# Side-chain edits in a nanobody directed at a hint domain protein

The target is a Hedgehog/intein hint domain protein from Bacillota.

Target sequence: MSTKGASNRYPTTRNGNHRMTSGHINYAWAKAFNKRTLYDHFRRHGEQMKCDTQEAYAAKAVKFANTIDKKNCISFVAKNGTTFKFNKKDGTFAVIIKEKIVVTYFKPQEGIAYYRHQIELNKKK

Starting nanobody sequence: QLQLVESGGGLVQAGGSMRLSCAASRNIDNFTMGWHRQAPGKQRELVAKIFADLTKYADSVKGRFTISRDNTKNTVYLQMNSLKVEDTAVYYCAADDGMLSLDYWGQGTQVTVSS

Computed backbone of the complex, before any changes:
């Protein structure tokens, strides 16, 4: 039985003259990191993500969500509008809800298997 | 809220086997589940963890211990074979949700290996 695969999708795709190499296309889609949980995520993942402050952590998470990198990044959008994004080069994983808020940003120890498991869990939604 | 309840601990002779169970109060599909242990006077250490079909073990237990899970029962197991006196510890079940940046711990179960 073939699996239903993840797609490499970006919620909005109007890229004009943006550079497509090195993963450096800034896209103003994601608005912020979820303020209610930011402190807990920063405490848990801030050092791993090389952030000294909550503000730096939120900014990097939003930048990752907004960076279009067809070479290194893959993504999947669940039926409820949640986007799961993974960078195959450095293992960075993020979750962005339909309100355009980042709720998760870290590097899972399980790497791409963590991303694929999220796809499996969420493709029925 | 996730509640974790360990069971199966007790006294066992060296060379024997024992199986620990950790019952979760709800679905554990999206957690990294694990067993940790703390011997008297020592720091708590990871013994084994499982996420989906991926497992990882401390070097001291490789080949002797097996972690597994049954998602239909929301339960994680630790099969401990060829037990040594050095395996004596309180064993804790843990659940880690990296997406929500939360972790949960059980109360622990004592495992005592006699010579």
């Amino acid at each position: 039985m073939s699996t239903k695969g993840a797609s490499n999708r970006y919620p909005t795709t109007r890229n004009g003259n943006h550079r497509m190499t090195s993963g450096h296309i800034n896209y103003a889609w994601a608005k912020a990191f979820n303020k209610r949980t930011l402190y807990d995520h920063f405490r848990r993942h801030g050092e791993q993500m090389k952030c000294d402050t909550q503000e730096a952590y939120a900014a990097k998470a939003v930048k990752f969500a907004n960076t279009i990198d067809k070479k290194n990044c893959i993504s999947f959008v669940a039926k409820n509008g949640t986007t799961f994004k993974f960078n195959k080069k450095d293992g960075t994983f993020a979750v962005i809800i339909k309100e355009k808020i980042v709720v998760t940003y870290f590097k899972p120890q399980e790497g791409i298997a963590y991303y694929r498991h999220q796809i499996e869990l969420n493709k029925k939604k | 809220q996730l509640q974790l309840v360990e069971s199966g601990g007790g006294l066992v002779q060296a060379g024997g086997s024992m199986r620990l169970s950790c019952a979760a109060s709800r679905n554990i599909d999206n957690f990294t589940m694990g067993w940790h242990r703390q011997a008297p006077g020592k720091q708590r250490e990871l013994v084994a963890k499982i996420f989906a079909d991926l497992t990882k073990y401390a070097d001291s237990v490789k080949g002797r211990f097996t972690i597994s899970r049954d998602n239909t029962k929301n339960t994680v197991y630790l099969q401990m074979n060829s037990l040594k006196v050095e395996d004596t510890a309180v064993y804790y079940c843990a659940a880690d949700d990296g997406m929500l940046s939360l972790d949960y711990w059980g109360q622990g179960t004592q495992v005592t290996v006699s010579s």

All structures and binding outcomes described here are computed rather than measured.

## Thr32Ile and Met99Ala

Thr32Ile in the binder's CDR1 and Met99Ala in its CDR3 (numbered sequentially along the chain) are together predicted to impair binding. Neither this candidate nor the starting design can be placed reliably on the target, so contacts cannot explain the difference. The start remains the running best.

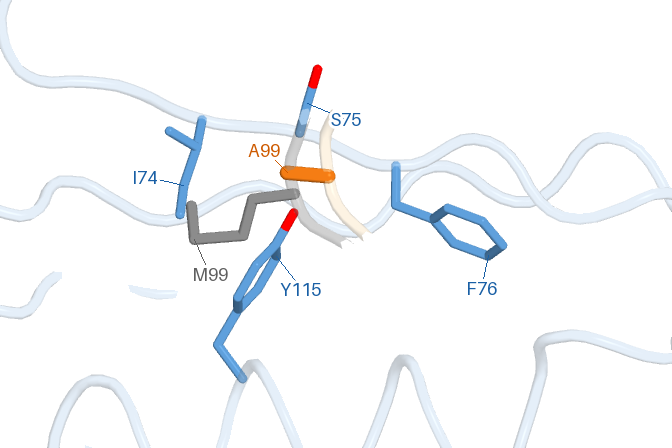
Met99Ala near target Ile74, Ser75, Phe76 and Tyr115, with the old binder overlaid on the new pose (old side chain gray, new orange, target residues blue). Each close-up shows one of several predicted models, with close polar atoms joined by dashes; some don't hold up in repeat predictions, and the text doesn't count them.

## Phe51Asn and Met99Gly

The candidate carrying Phe51Asn in CDR2 and Met99Gly is expected to associate less readily than the running best. Both edits remove large hydrophobic side chains, but no dependable binding geometry shows which loss matters.

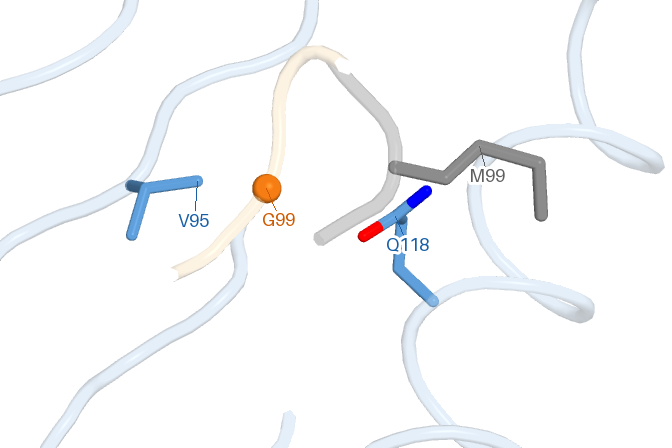
Met99Gly near target Val95 and Gln118, with the old binder overlaid on the new pose.

## Asn30Ser and Ser101Tyr

With Asn30Ser in CDR1 and Ser101Tyr in CDR3, predicted binding worsens. One edit shortens a polar side chain and the other adds a bulky ring, and the binder's placement remains uncertain.

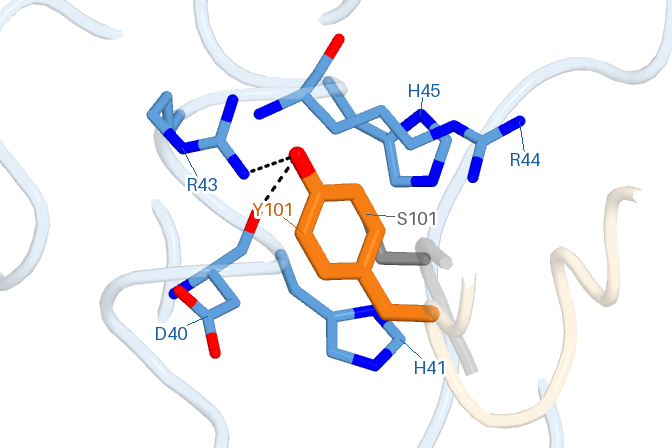
Ser101Tyr near target Asp40, His41, Arg43, Arg44 and His45.

## Thr32Lys and Phe51Lys

In the Thr32Lys and Phe51Lys candidate, modelled recognition of the target is poorer. CDR1 and CDR2 each gain a positive charge, with no trustworthy contacts to account for the decline.

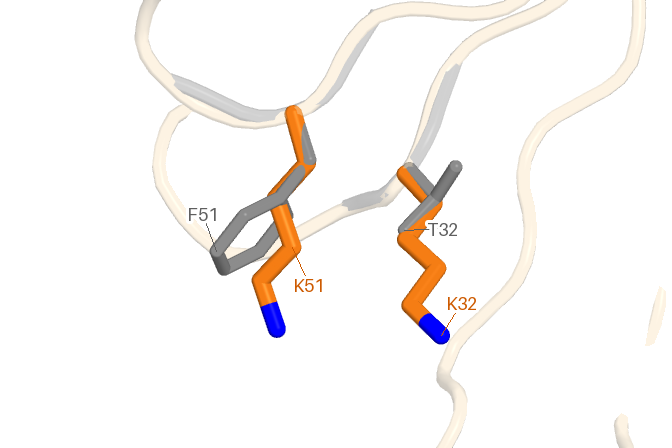
Thr32Lys and Phe51Lys, with the old binder overlaid on the new pose and no target residue near enough to draw.

## Asn30Phe and Leu102Ala

Asn30Phe with Leu102Ala appears, in the predictions, to impair binding. Adding hydrophobic bulk to CDR1 while trimming it from CDR3 leaves the binding mode unresolved.

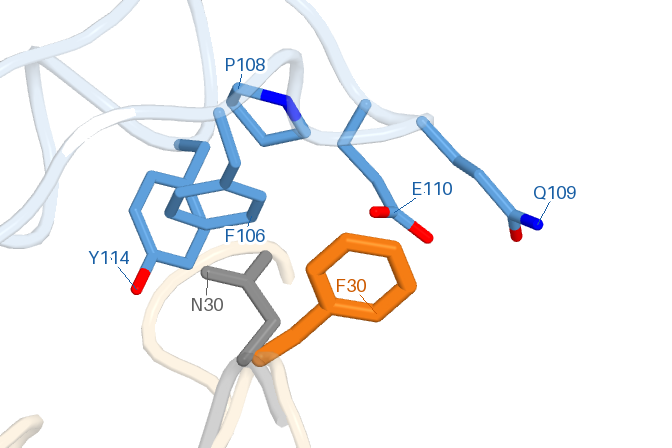
Asn30Phe near target Phe106, Pro108, Gln109, Glu110 and Tyr114, with the old binder overlaid on the new pose.

## Asn30Phe and Met99Thr

The candidate pairing Asn30Phe with Met99Thr is predicted to associate less readily than the running best. Branched threonine lacks methionine's reach, but without a reliable complex neither edit can be singled out.

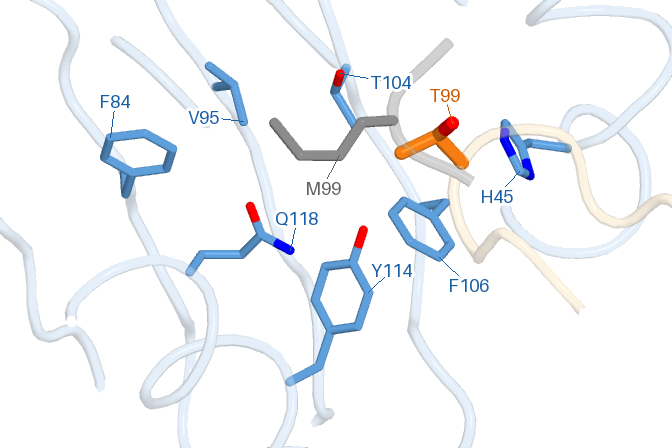
Met99Thr near target Phe84, Val95, Thr104, Phe106 and Tyr114.

## Asn30Ile and Leu54Lys

With Asn30Ile and Leu54Lys, computed binding worsens. CDR1 loses an amide and CDR2 exchanges a hydrophobic side chain for a charged one; their partners on the target remain undefined.

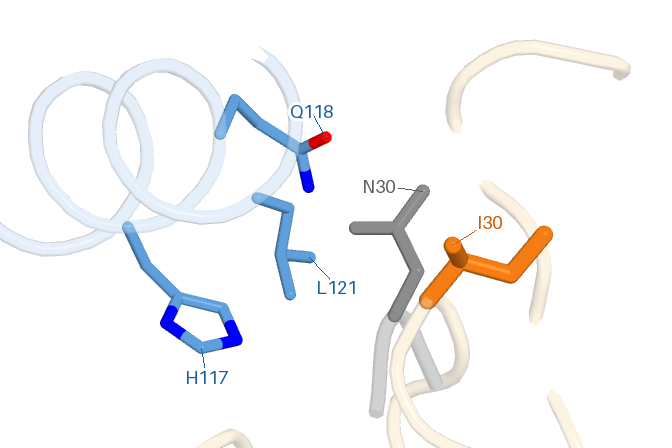
Asn30Ile near target His117, Gln118 and Leu121.

## Ala52Val and Met99Ala

In the Ala52Val and Met99Ala candidate, predicted recognition is poorer. A CDR2 side chain grows and a CDR3 side chain shrinks, but the complex is too uncertain to suggest a cause.

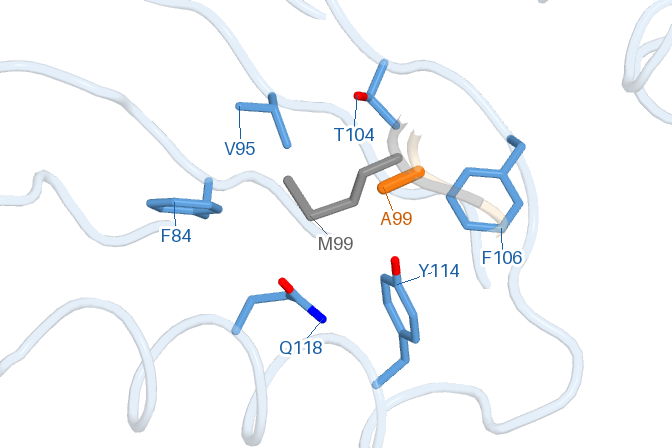
Met99Ala near target Phe84, Val95, Thr104, Phe106 and Tyr114.

## Gly98Met and Met99Ser

Gly98Met with Met99Ser is predicted to impair binding. The pair effectively moves methionine one place earlier in CDR3 and removes a flexible glycine. No credible interface emerges, and the start is still the running best.

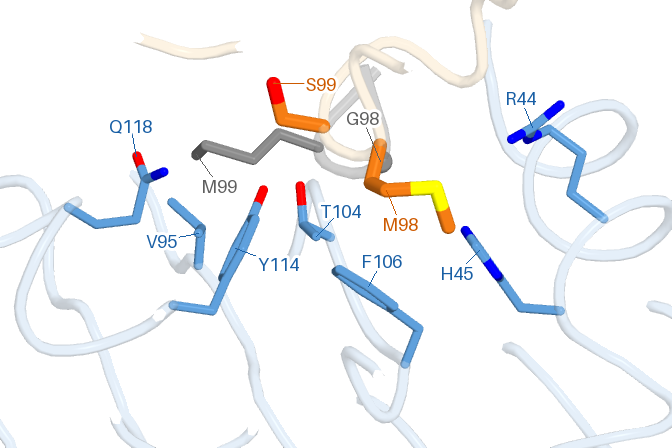
Gly98Met and Met99Ser near target Arg44, His45, Val95, Thr104 and Tyr114.

## Asp103Tyr

The candidate carrying Asp103Tyr in CDR3 is expected to associate more readily than the running best, and it now takes a defined position on the target. The tyrosine only grazes target Arg44, so direct contact explains little. Replacing a charge with an aromatic ring may instead favor a suitable loop shape. The edit is carried forward.

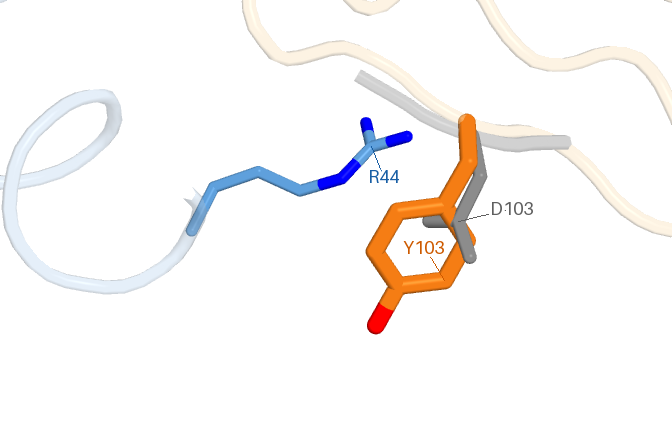
Asp103Tyr near target Arg44.

## Phe51Pro and Leu102Val

With Phe51Pro and Leu102Val, predicted binding worsens sharply, and the defined placement is lost. In the running best, binder Phe51 rests against target Glu110, Tyr114 and His117, whereas binder Leu102 merely brushes target Arg44. Proline removes the aromatic surface and constrains the backbone, a plausible cause, although the valine may contribute.

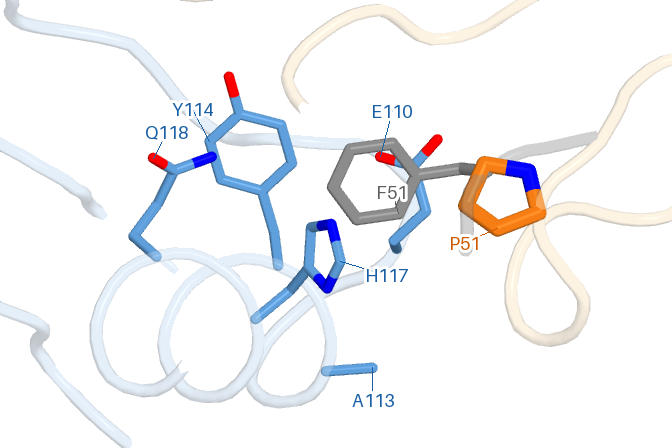
Phe51Pro overlaid on the earlier design's pose, near target Glu110, Tyr114 and His117.

## Phe51Tyr and Asp97Asn

In the Phe51Tyr and Asp97Asn candidate, modelled recognition is far better. Binder Tyr51 keeps the ring's packing against target Glu110, Tyr114 and His117 and adds a hydrogen bond to target Gln118, against which binder Met99 no longer rests. In CDR3, Asn97 skims target Arg44 and Tyr114 just as aspartate does. The new bond, the removed charge or both may be responsible, and both edits are carried forward.

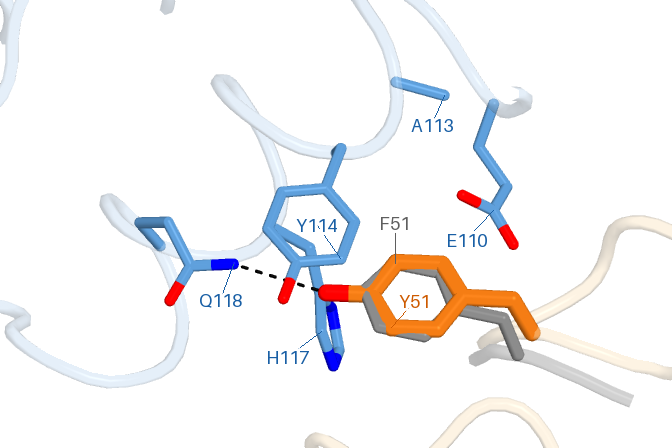
Phe51Tyr near target Glu110, Ala113, Tyr114, His117 and Gln118.

## Asn97Tyr

Asn97Tyr is predicted to impair binding severely. The asparagine makes only glancing contact with target Arg44 and Tyr114, yet with tyrosine the binder has no reliable placement. This part of CDR3 may lack room for a large ring.

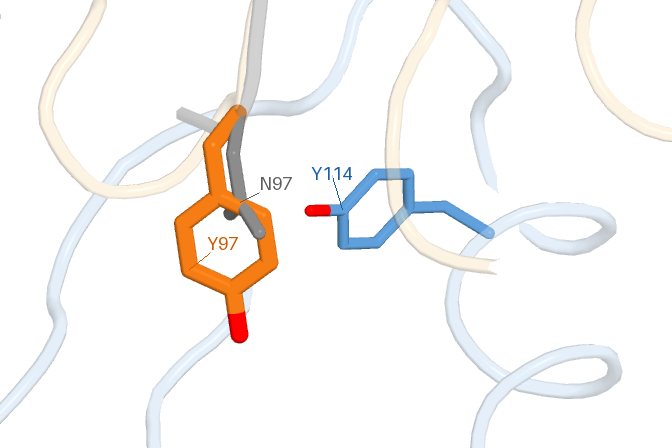
Asn97Tyr overlaid on the earlier design's pose, near target Tyr114.

## Tyr51Phe and Ser101Ala

The candidate combining Tyr51Phe and Ser101Ala is expected to associate more readily than the running best. Restoring phenylalanine preserves the ring's packing but gives up the hydrogen bond to target Gln118, and binder Ala52 loses its packing against target His117.

Binder Ser101 hydrogen-bonds to the backbone of target Asp40 and lies against target His41, whereas alanine nestles against target Asp40, His41 and Arg44. A snug methyl group may suit this helical surface better than a hydroxyl, which is costly to strip of water, though neither edit is tested alone. Both are carried forward.

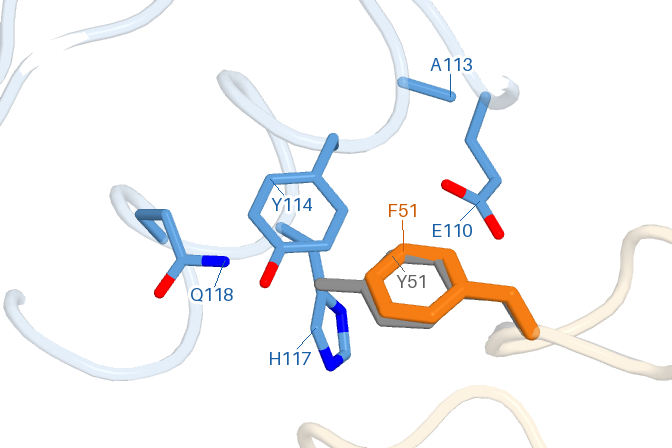
Tyr51Phe near target Glu110, Ala113, Tyr114, His117 and Gln118.

## Ala101Phe

With Ala101Phe, computed binding worsens greatly, and the complex becomes uncertain. Alanine already sits against target Asp40, His41 and Arg44, so a phenyl ring probably crowds the helix.

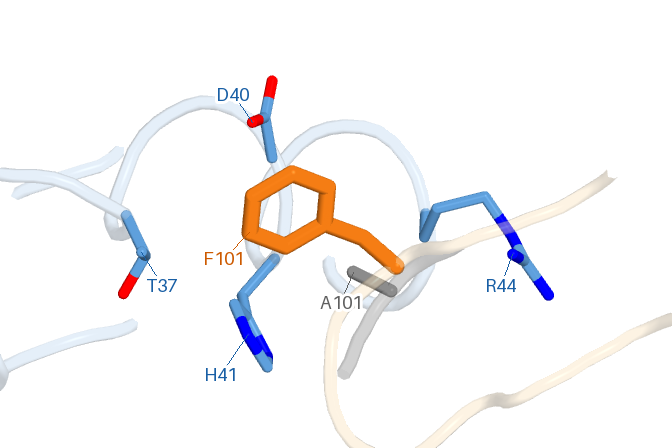
Ala101Phe overlaid on the earlier design's pose, near target Thr37, Asp40, His41 and Arg44.

## Asn30Gln and Asp96Glu

In the Asn30Gln and Asp96Glu candidate, predicted recognition is far poorer. Binder residue 30 stays against target Leu121 but loses its hydrogen bond to target Gln118, which binder Met99 now contacts. In CDR3, Asp96 forms a salt bridge with target Arg44, while glutamate finds no stable partner. Each edit adds only a methylene group, suggesting that one or both polar contacts depend on exact length.

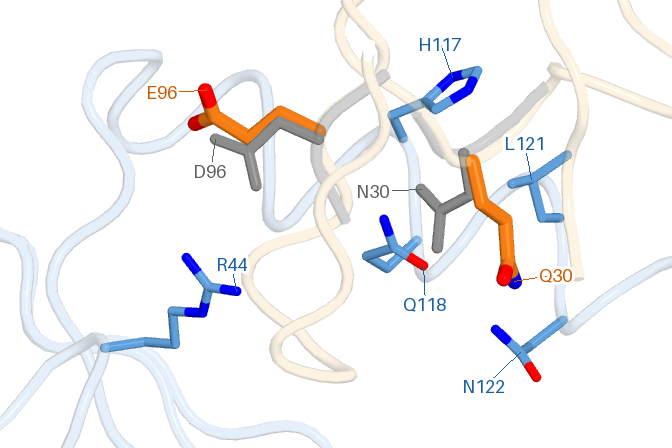
Asn30Gln and Asp96Glu near target Arg44, His117, Gln118 and Leu121.

## Met99Trp

Met99Trp appears, in the predictions, to impair binding severely. Methionine lies among target Phe93, Val95, Thr104 and Tyr114. Tryptophan retains the backbone hydrogen bonds to target Thr104 and Tyr114, but trades packing against target Phe93 and Tyr114 for Phe84 and Gln118. A flexible chain probably fits this largely hydrophobic pocket better than a broad, rigid indole.

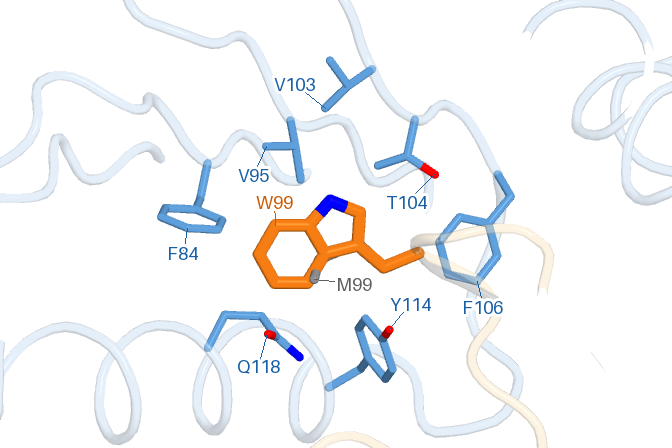
Met99Trp near target Phe84, Val95, Thr104, Tyr114 and Gln118.

## Gly98Tyr and Leu102Gln

The candidate carrying Gly98Tyr and Leu102Gln is predicted to associate far less readily than the running best. Binder Tyr98 keeps the backbone hydrogen bond to target His45 and adds packing against target Arg44 and Phe106. However, binder residue 102 loses its backbone hydrogen bond to that arginine, binder Thr32 its bond to target Glu110, and binder Met99 its packing against target Tyr114. These scattered losses suggest that one or both edits shift the loops.

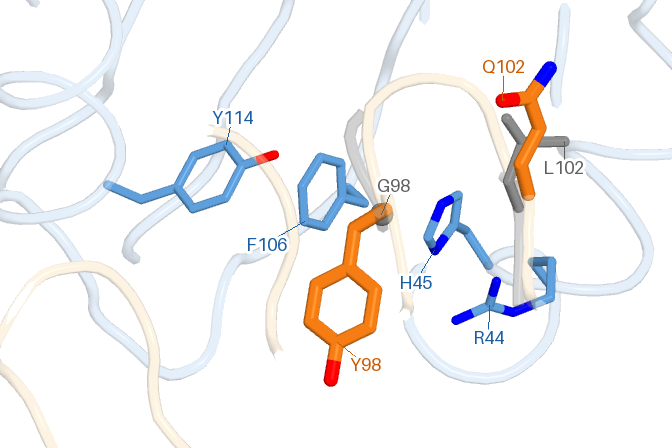
Gly98Tyr and Leu102Gln near target Arg44, His45, Phe106 and Tyr114.

## Asp97Asn, Ser101Ala and Asp103Tyr together

The best design overall carries Asp97Asn, Ser101Ala and Asp103Tyr, all in CDR3, with phenylalanine restored at position 51. It is predicted to bind far better than the start, through a confidently modelled interface.

Final nanobody sequence: QLQLVESGGGLVQAGGSMRLSCAASRNIDNFTMGWHRQAPGKQRELVAKIFADLTKYADSVKGRFTISRDNTKNTVYLQMNSLKVEDTAVYYCAADNGMLALYYWGQGTQVTVSS

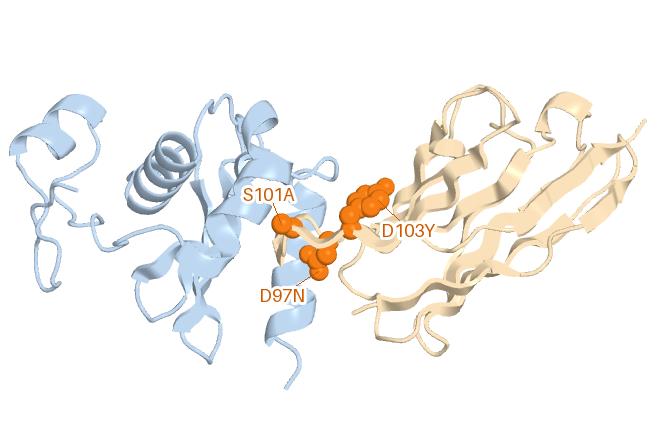
The whole final complex, with the target pale blue, the binder pale orange and side chains that differ from the start as orange spheres.

The predictions favor an interface centered on CDR3. Binder Met99 supplies a flexible hydrophobic chain to the pocket of target Phe93, Val95, Thr104 and Tyr114, binder Asp96 a short acidic partner for target Arg44, and binder Ala101 a small side chain against the helix bearing that arginine. The backbones of binder Gly98 and Leu102 bond to target His45 and Arg44, respectively. Tyrosine is preferred to aspartate at binder position 103, and asparagine to tyrosine at 97, although both make little direct contact.

In the other loops, the favored binder sets aromatic Phe51 against target Glu110, Tyr114 and His117, and the short amide of Asn30 against target Gln118. Binder Thr32 and Leu54 also engage target Glu110, and binder Lys49 hydrogen-bonds to target Gln109.

The predictions disfavor large rings at binder positions 97, 99 and 101. On the less direct evidence of paired edits, they also disfavor removing the aromatic ring at 51, lengthening the side chains at 30 and 96, and combining bulk at 98 with a polar residue at 102.